Biochemist: The target is a chorismate mutase domain-containing protein from an unclassified Candidatus Peregrinibacteria bacterium.

Target sequence: MMIDDLRGQIDVLDKKILSLLKERFVIAQQIGDLKKGNDLPVVDEDREALILKKLAEVSIKEGLNPDFVCSVYELIFKESRRLQC

Starting minibinder: SEEEDLWTFRAYRRIFAPYVRAYERKGGELSPDIRRRAEEAERDAESGSGVSAKELAARFKALVDELDPLL

Folding the sequences together gives this model.
């Protein structure tokens, strides 16, 4: 197996990652719209903390770096909050 | 491995602060025991204390796990 074949596989995975991020942001925006329509606060730090704990647990089980995963999701939460405002 | 223990320690330390804030937003107050253990863990994490990453990971995980059912 050549390095270029592996790079091609990474390119495919990167497109899938971006597609899933887009879907997540669309849903986050829909949640934000519902919160505004029902007079609910946009920011839910408590929910985000619970998600981080769960992601750390899953990351450890799957052999991923949980600190890295949490860092990625903090950025995702920041963008999700921006979209919901 | 030690590297994996460092990752776990940093993750749970990162999670602990928002867990405390969530608990306090619900009107909770940290017990003296949890407050003492949290202060000790943060001190040992910041200084050249000689405390292992494995022990720090266990301490922060325990603190998060003890607050979890209160949320």
């Amino acid at each position: 197996m050549m390095i270029d074949d592996l790079r091609g596989q990474i390119d495919v995975l990167d497109k899938k990652i971006l597609s899933l991020l887009k879907e997540r942001f669309v849903i986050a925006q829909q949640i934000g719209d519902l919160k505004k329509g029902n007079d609910l606060p946009v920011v839910d730090e408590d929910r985000e903390a619970l998600i981080l704990k769960k992601l750390a647990e899953v990351s450890i089980k799957e052999g991923l770096n949980p600190d890295f995963v949490c860092s990625v999701y903090e950025l995702i939460f920041k963008e999700s909050r921006r979209l919901q405002c | 491995s030690e590297e994996e223990d460092l990752w776990t320690f940093r993750a749970y330390r990162r999670i602990f602060a928002p867990y405390v804030r969530a608990y306090e937003r619900k009107g909770g107050e940290l017990s003296p025991d949890i407050r003492r253990r949290a202060e000790e863990a943060e001190r040992d994490a910041e200084s050249g204390s000689g405390v292992s990453a494995k022990e720090l990971a266990a301490r922060f995980k325990a603190l998060v796990d003890e607050l979890d059912p209160l949320l």

Structural biologist: All the complexes are modelled and all the binding outcomes predicted, with nothing measured.

Biochemist: Binder D68, on the third helix, forms a salt bridge with target K53. Is binding diminished in the D68S variant?

Structural biologist: Yes, predicted binding is diminished. Serine loses the bridge and only grazes target L50. Binder W7 gains contacts while R10, R14 and P18 shed some, so the bridge may be only part of the cause.

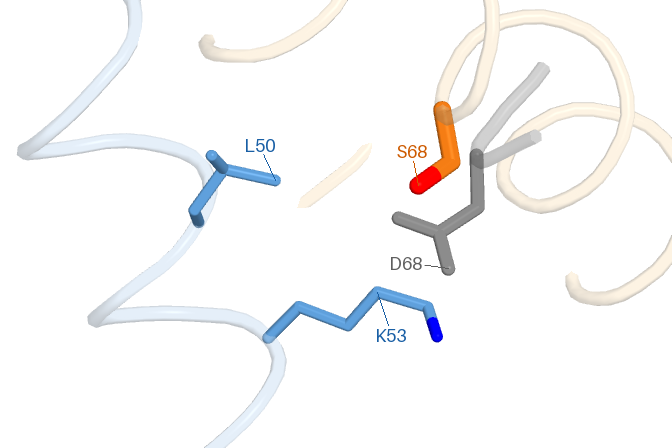
Binder D68S near target L50 and K53, with the old side chain gray, the new one orange and target residues blue. Only one of the repeated predictions is pictured each time, with dashes for its possible hydrogen bonds; the text counts only contacts that most of the models share.

Biochemist: What is your verdict on D68E, at that same bridge: a help, a hindrance, or neither?

Structural biologist: Neither, really, in the prediction. Glutamate keeps the negative charge and the bridge to target K53, and reaching target L50 apparently adds little. The starting design remains the running best.

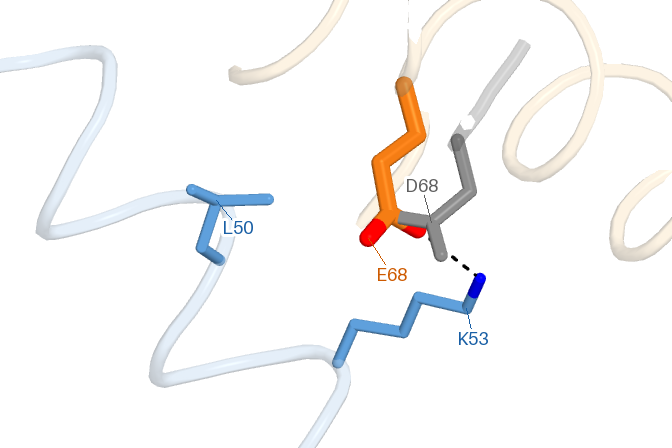
Binder D68E beside target L50 and K53.

Biochemist: Binder R14, on the first helix, bridges to target D67 and E74; binder D65 bridges to target K53; and binder L71, at the chain's end, grazes target L50. Tell me what R14D+D65R+L71E does to affinity.

Structural biologist: It lowers predicted affinity sharply, leaving no reliable bound position. The charge reversals probably turn attraction into repulsion, though no single mutation can be blamed.

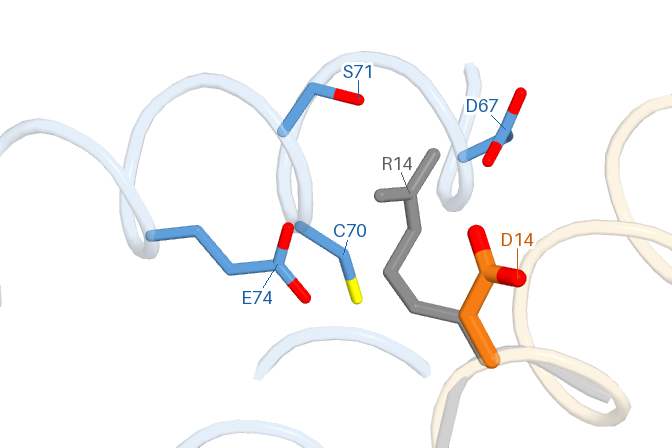
Binder R14D, overlaid on the earlier pose, with target D67 and E74.

Biochemist: Binder T8, on the first helix, only brushes target I60 and P66. Is T8I a gain-of-affinity mutation?

Structural biologist: Yes, predicted affinity improves, and T8I joins the running best. Isoleucine rests against target I60, a nonpolar surface that probably prefers it to threonine's hydroxyl.

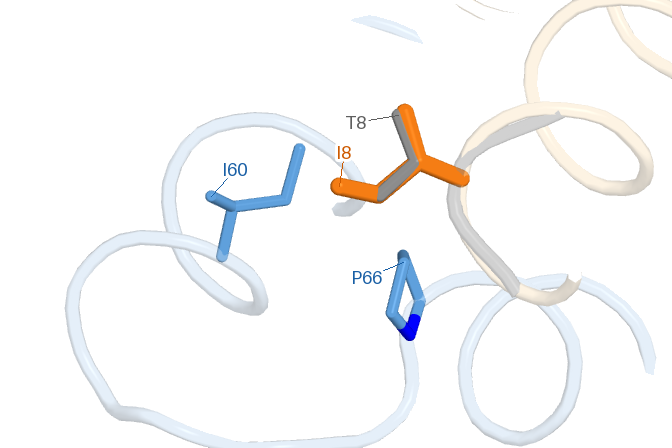
Binder T8I beside target I60 and P66.

Biochemist: Farther along that helix, binder R25 forms salt bridges with target E45 and D46. Is R25N likely to hurt the interaction?

Structural biologist: Yes, it is predicted to hurt. Asparagine hydrogen-bonds to target E45 but gives up the bridges, and binder P18 and Y19 lose some packing. Either loss could contribute.

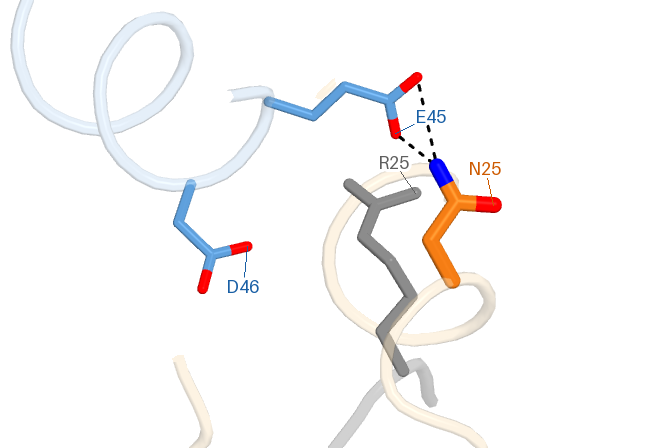
Binder R25N beside target E45 and D46.

Biochemist: With I8 in place, binder D68 still pairs with target K53. Is binding diminished by D68S here?

Structural biologist: Yes, greatly diminished in the model. Serine touches target K53 without pairing with its charge, and binder I15 loses contact with that lysine. Here those losses may outweigh new hydrogen bonds from binder R14 and Y19 to the target's backbone.

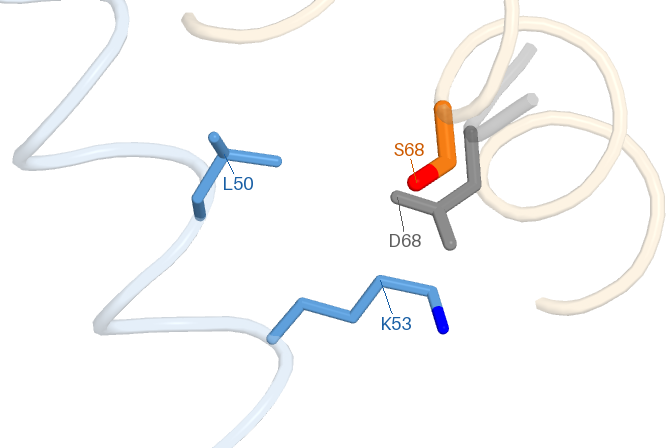
Binder D68S with target L50 and K53.

Biochemist: Binder W7 lies against target N65 and P66; binder Y19 against target A49, L50 and K53; and binder R25 bridges to target E45 and D46. Is W7N+Y19H+R25N a help, a hindrance, or neither?

Structural biologist: A predicted help, and it becomes the running best. N7 keeps target N65, H19 keeps target A49, and N25 hydrogen-bonds to target E45, while binder I15 and A22 pick up target C70 and E45, respectively. R25N alone is predicted to hurt, so the gain presumably involves at least one of its companions.

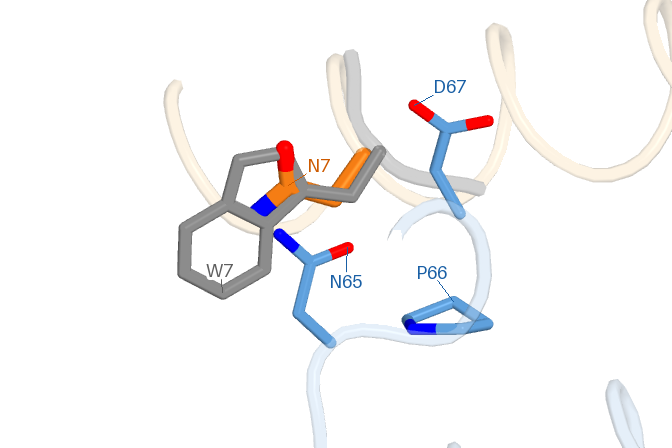
Binder W7N near target N65, P66 and D67.

Biochemist: Midway along the first helix, binder I15 nestles against target L52, K53 and C70, while binder P18 skims target A49 and binder H19 rests on it. Tell me what I15W+P18L+H19I does to affinity.

Structural biologist: It lowers predicted affinity drastically, with no trustworthy bound arrangement. Tryptophan may be too bulky for that site, but this trial doesn't isolate it.

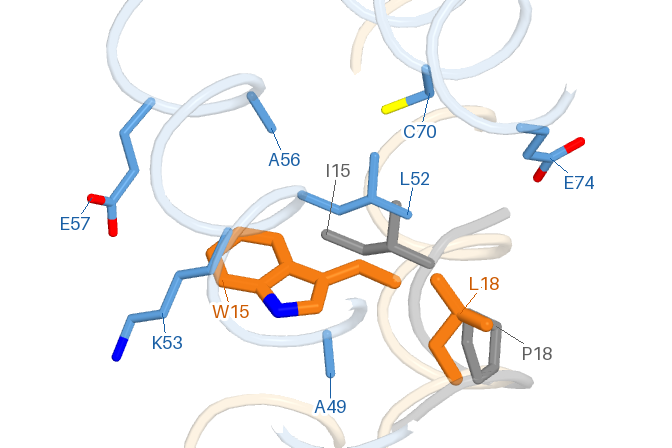
Binder I15W+P18L among target A49, L52, K53 and C70.

Biochemist: Binder N7 touches target N65, N25 hydrogen-bonds to target E45, and D68 bridges to target K53. Does N7W+N25S+D68E gain affinity?

Structural biologist: No, it reduces predicted affinity. Tryptophan covers target L64, N65 and P66, serine keeps the hydrogen bond, and glutamate keeps the bridge while adding target L50. These broader contacts don't explain the decline.

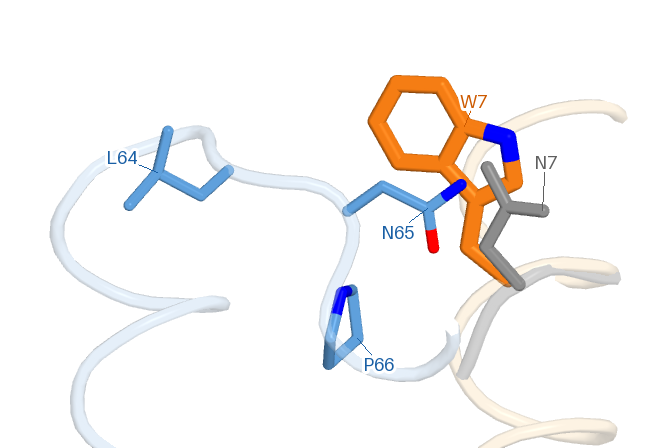
Binder N7W beside target L64, N65 and P66.

Biochemist: In the running best, carrying N7, I8, H19 and N25, binder D68 still bridges to target K53. Is D68S likely to hurt?

Structural biologist: No, it is actually predicted to help, and it is carried forward. Serine leans on target K53 without a salt bridge. The contacts don't explain the reversal, but the effect seems to depend on the rest of the binder.

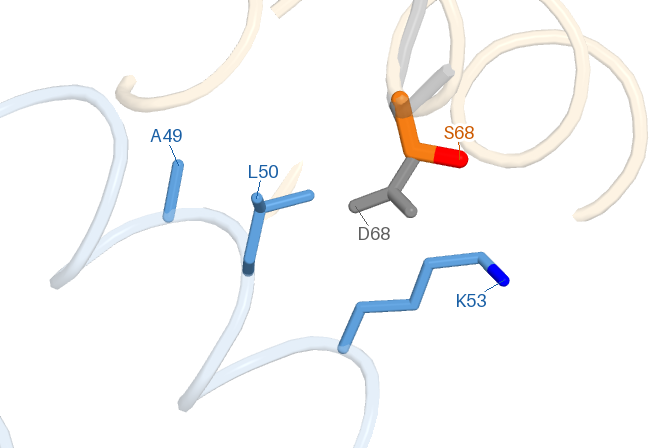
Binder D68S near target A49, L50 and K53.

Biochemist: Binder R10 touches target D67, N25 hydrogen-bonds to target E45, and V64, on the third helix, sits against target K53. Is binding diminished in R10M+N25S+V64M?

Structural biologist: Yes, predicted binding is diminished. M10 and S25 keep their partners, but M64 makes no lasting target contact. That loss, or removing a positive charge near target D67, may be responsible.

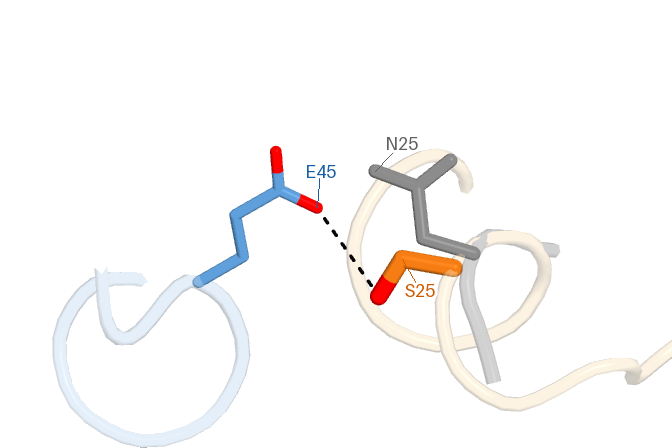
Binder N25S beside target E45.

Biochemist: Binder Y12 skirts target A56, E57 and I60; binder N25 hydrogen-bonds to target E45; and binder D65 bridges to target K53, near the target's like-charged E57. Your verdict on Y12R+N25V+D65G?

Structural biologist: A major predicted hindrance, with no dependable placement on the target. Glycine removes the bridging group and might destabilize its helix, though the other mutations could matter as much.

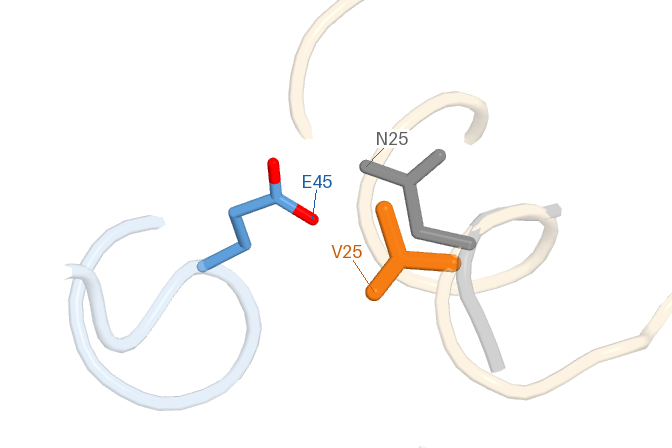
Binder N25V, overlaid on the earlier pose, with target E45.

Biochemist: Tell me what N25L alone does to affinity, given that hydrogen bond to target E45.

Structural biologist: It leaves predicted affinity about unchanged, so N25 stays. Leucine contacts target E45 without the bond, and binder R21 gains a salt bridge to that glutamate, which may compensate.

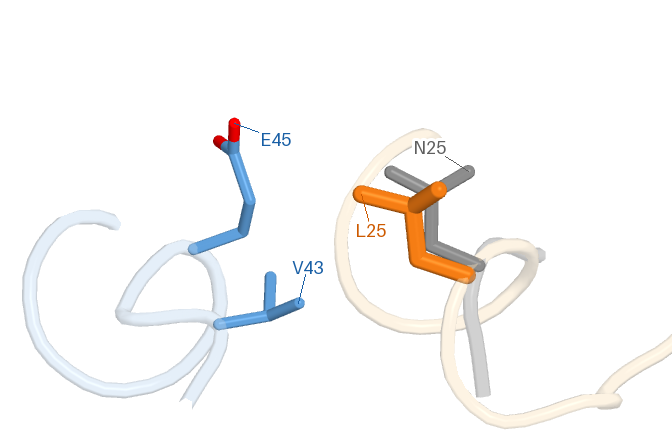
Binder N25L near target V43 and E45.

Biochemist: Binder R14 bridges to target D67 and E74 and lies along target C70 and S71. Is R14S a gain-of-affinity mutation?

Structural biologist: No, predicted affinity falls steeply. Serine scarcely reaches target C70 and forms no bridges, suggesting that arginine's reach and charge matter.

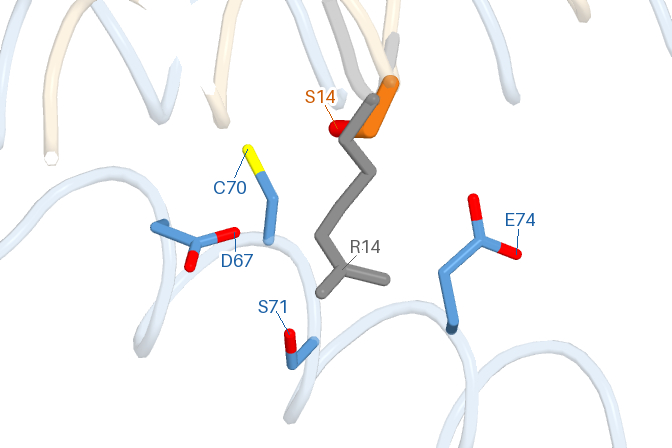
Binder R14S with target D67, C70, S71 and E74.

Biochemist: Binder P18 skims target A49, L52 and E74; binder R21 brushes target E45; and binder A22 rests on target E45 and D46. Is P18D+R21Q+A22T likely to hurt?

Structural biologist: Yes, badly, in the prediction. D18 makes only glancing contact, Q21 makes none that lasts, and T22 keeps alanine's partners, while binder L71 slips off target D46 and L50. A more negative helix may suit this acidic surface poorly, though the mutations aren't separated.

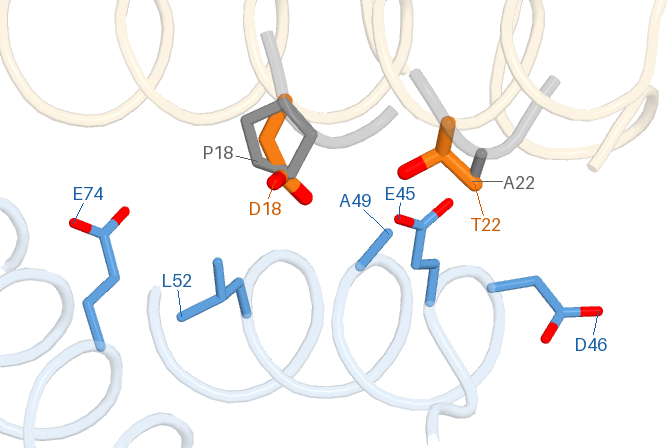
Binder P18D+A22T near target E45, D46, A49 and L52.

Biochemist: Binder I15 contacts target L52, K53 and C70; binder P18 grazes target A49 and L52; and binder S68 touches target K53. Is binding diminished in I15L+P18I+S68E?

Structural biologist: Yes, predicted binding is greatly diminished. Yet L15 keeps the same partners, I18 settles onto target A49 and L52, and E68 restores the bridge to target K53. Binder R14 and L71 lose packing against target E74 and L50, respectively, which may contribute but hardly explains so large a drop.

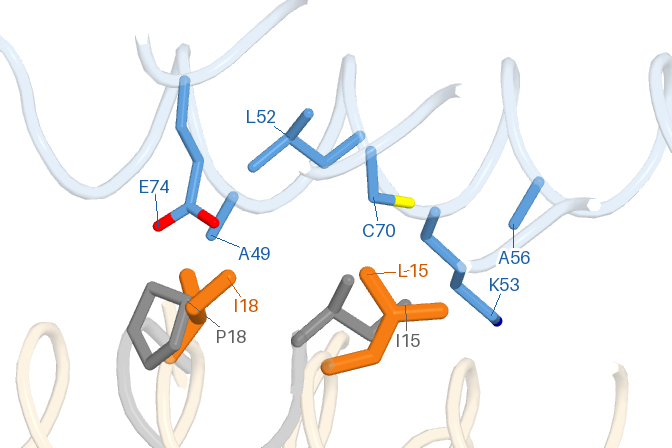
Binder I15L+P18I among target A49, L52, K53 and C70.

Biochemist: Back at binder R14, bridging target D67 and E74, is R14Y a help, a hindrance, or neither?

Structural biologist: A severe predicted hindrance. Tyrosine lies against target C70 and hydrogen-bonds to target E74, but this large neutral side chain apparently cannot replace the salt bridges.

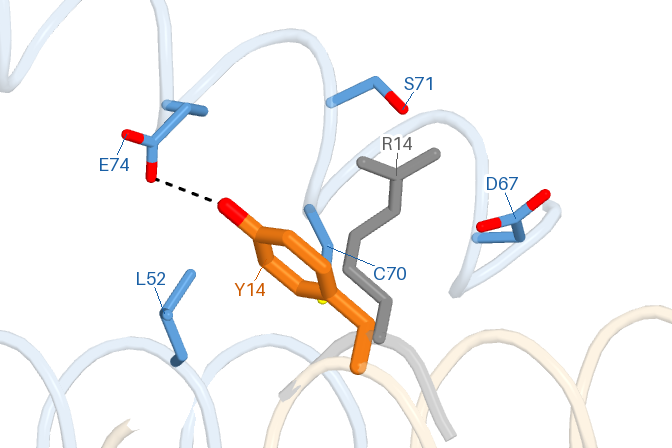
Binder R14Y with target D67, C70 and E74.

Biochemist: Tell me what R14G, at that same bridging arginine, does to affinity.

Structural biologist: It lowers predicted affinity sharply. Glycine holds no stable contact with the target, and the lost bridges are again the likely cause.

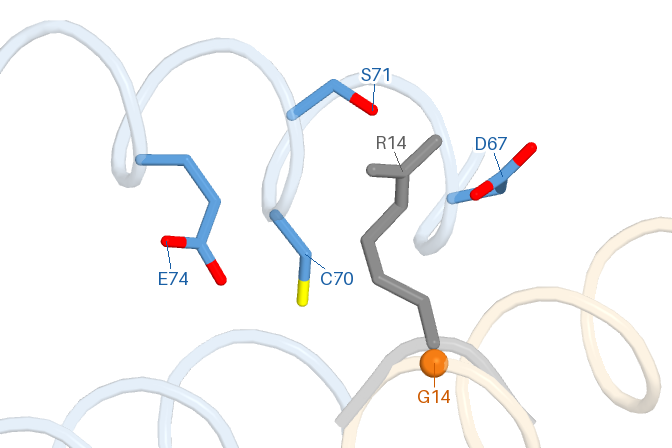
Binder R14G with target D67, C70, S71 and E74.

Biochemist: Which design is best overall?

Structural biologist: The one carrying W7N+T8I+Y19H+R25N+D68S, predicted to bind far better than the start, with a confidently modelled interface.

Final sequence: SEEEDLNIFRAYRRIFAPHVRAYENKGGELSPDIRRRAEEAERDAESGSGVSAKELAARFKALVDELSPLL

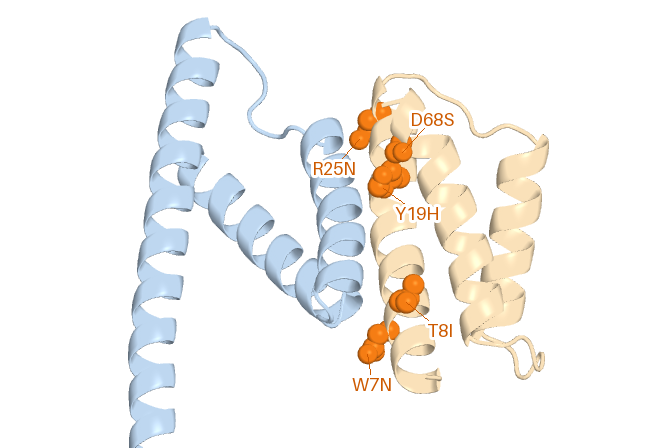
The final complex, with the target pale blue, the binder pale orange and the mutated side chains as orange spheres.

Biochemist: What does this target want from a binder?

Structural biologist: Most clearly, the predictions favor arginine at binder position 14, pairing with target D67 and E74. They also favor nonpolar packing, with binder I8 on target I60 and, less certainly, binder I15 against target L52, K53 and C70. Binder N7, H19 and N25 are favored as a set, although leucine is tolerated at 25. Binder V64 and D65 contact target K53, and serine at binder position 68 is favored only once that set is present.

The predictions disfavor replacing binder R14, and they disfavor the combinations that reverse interface charges or alter binder P18 along with its neighbors. Extra contacts alone don't ensure better predicted binding, so each mutation needs judging in the design that will carry it.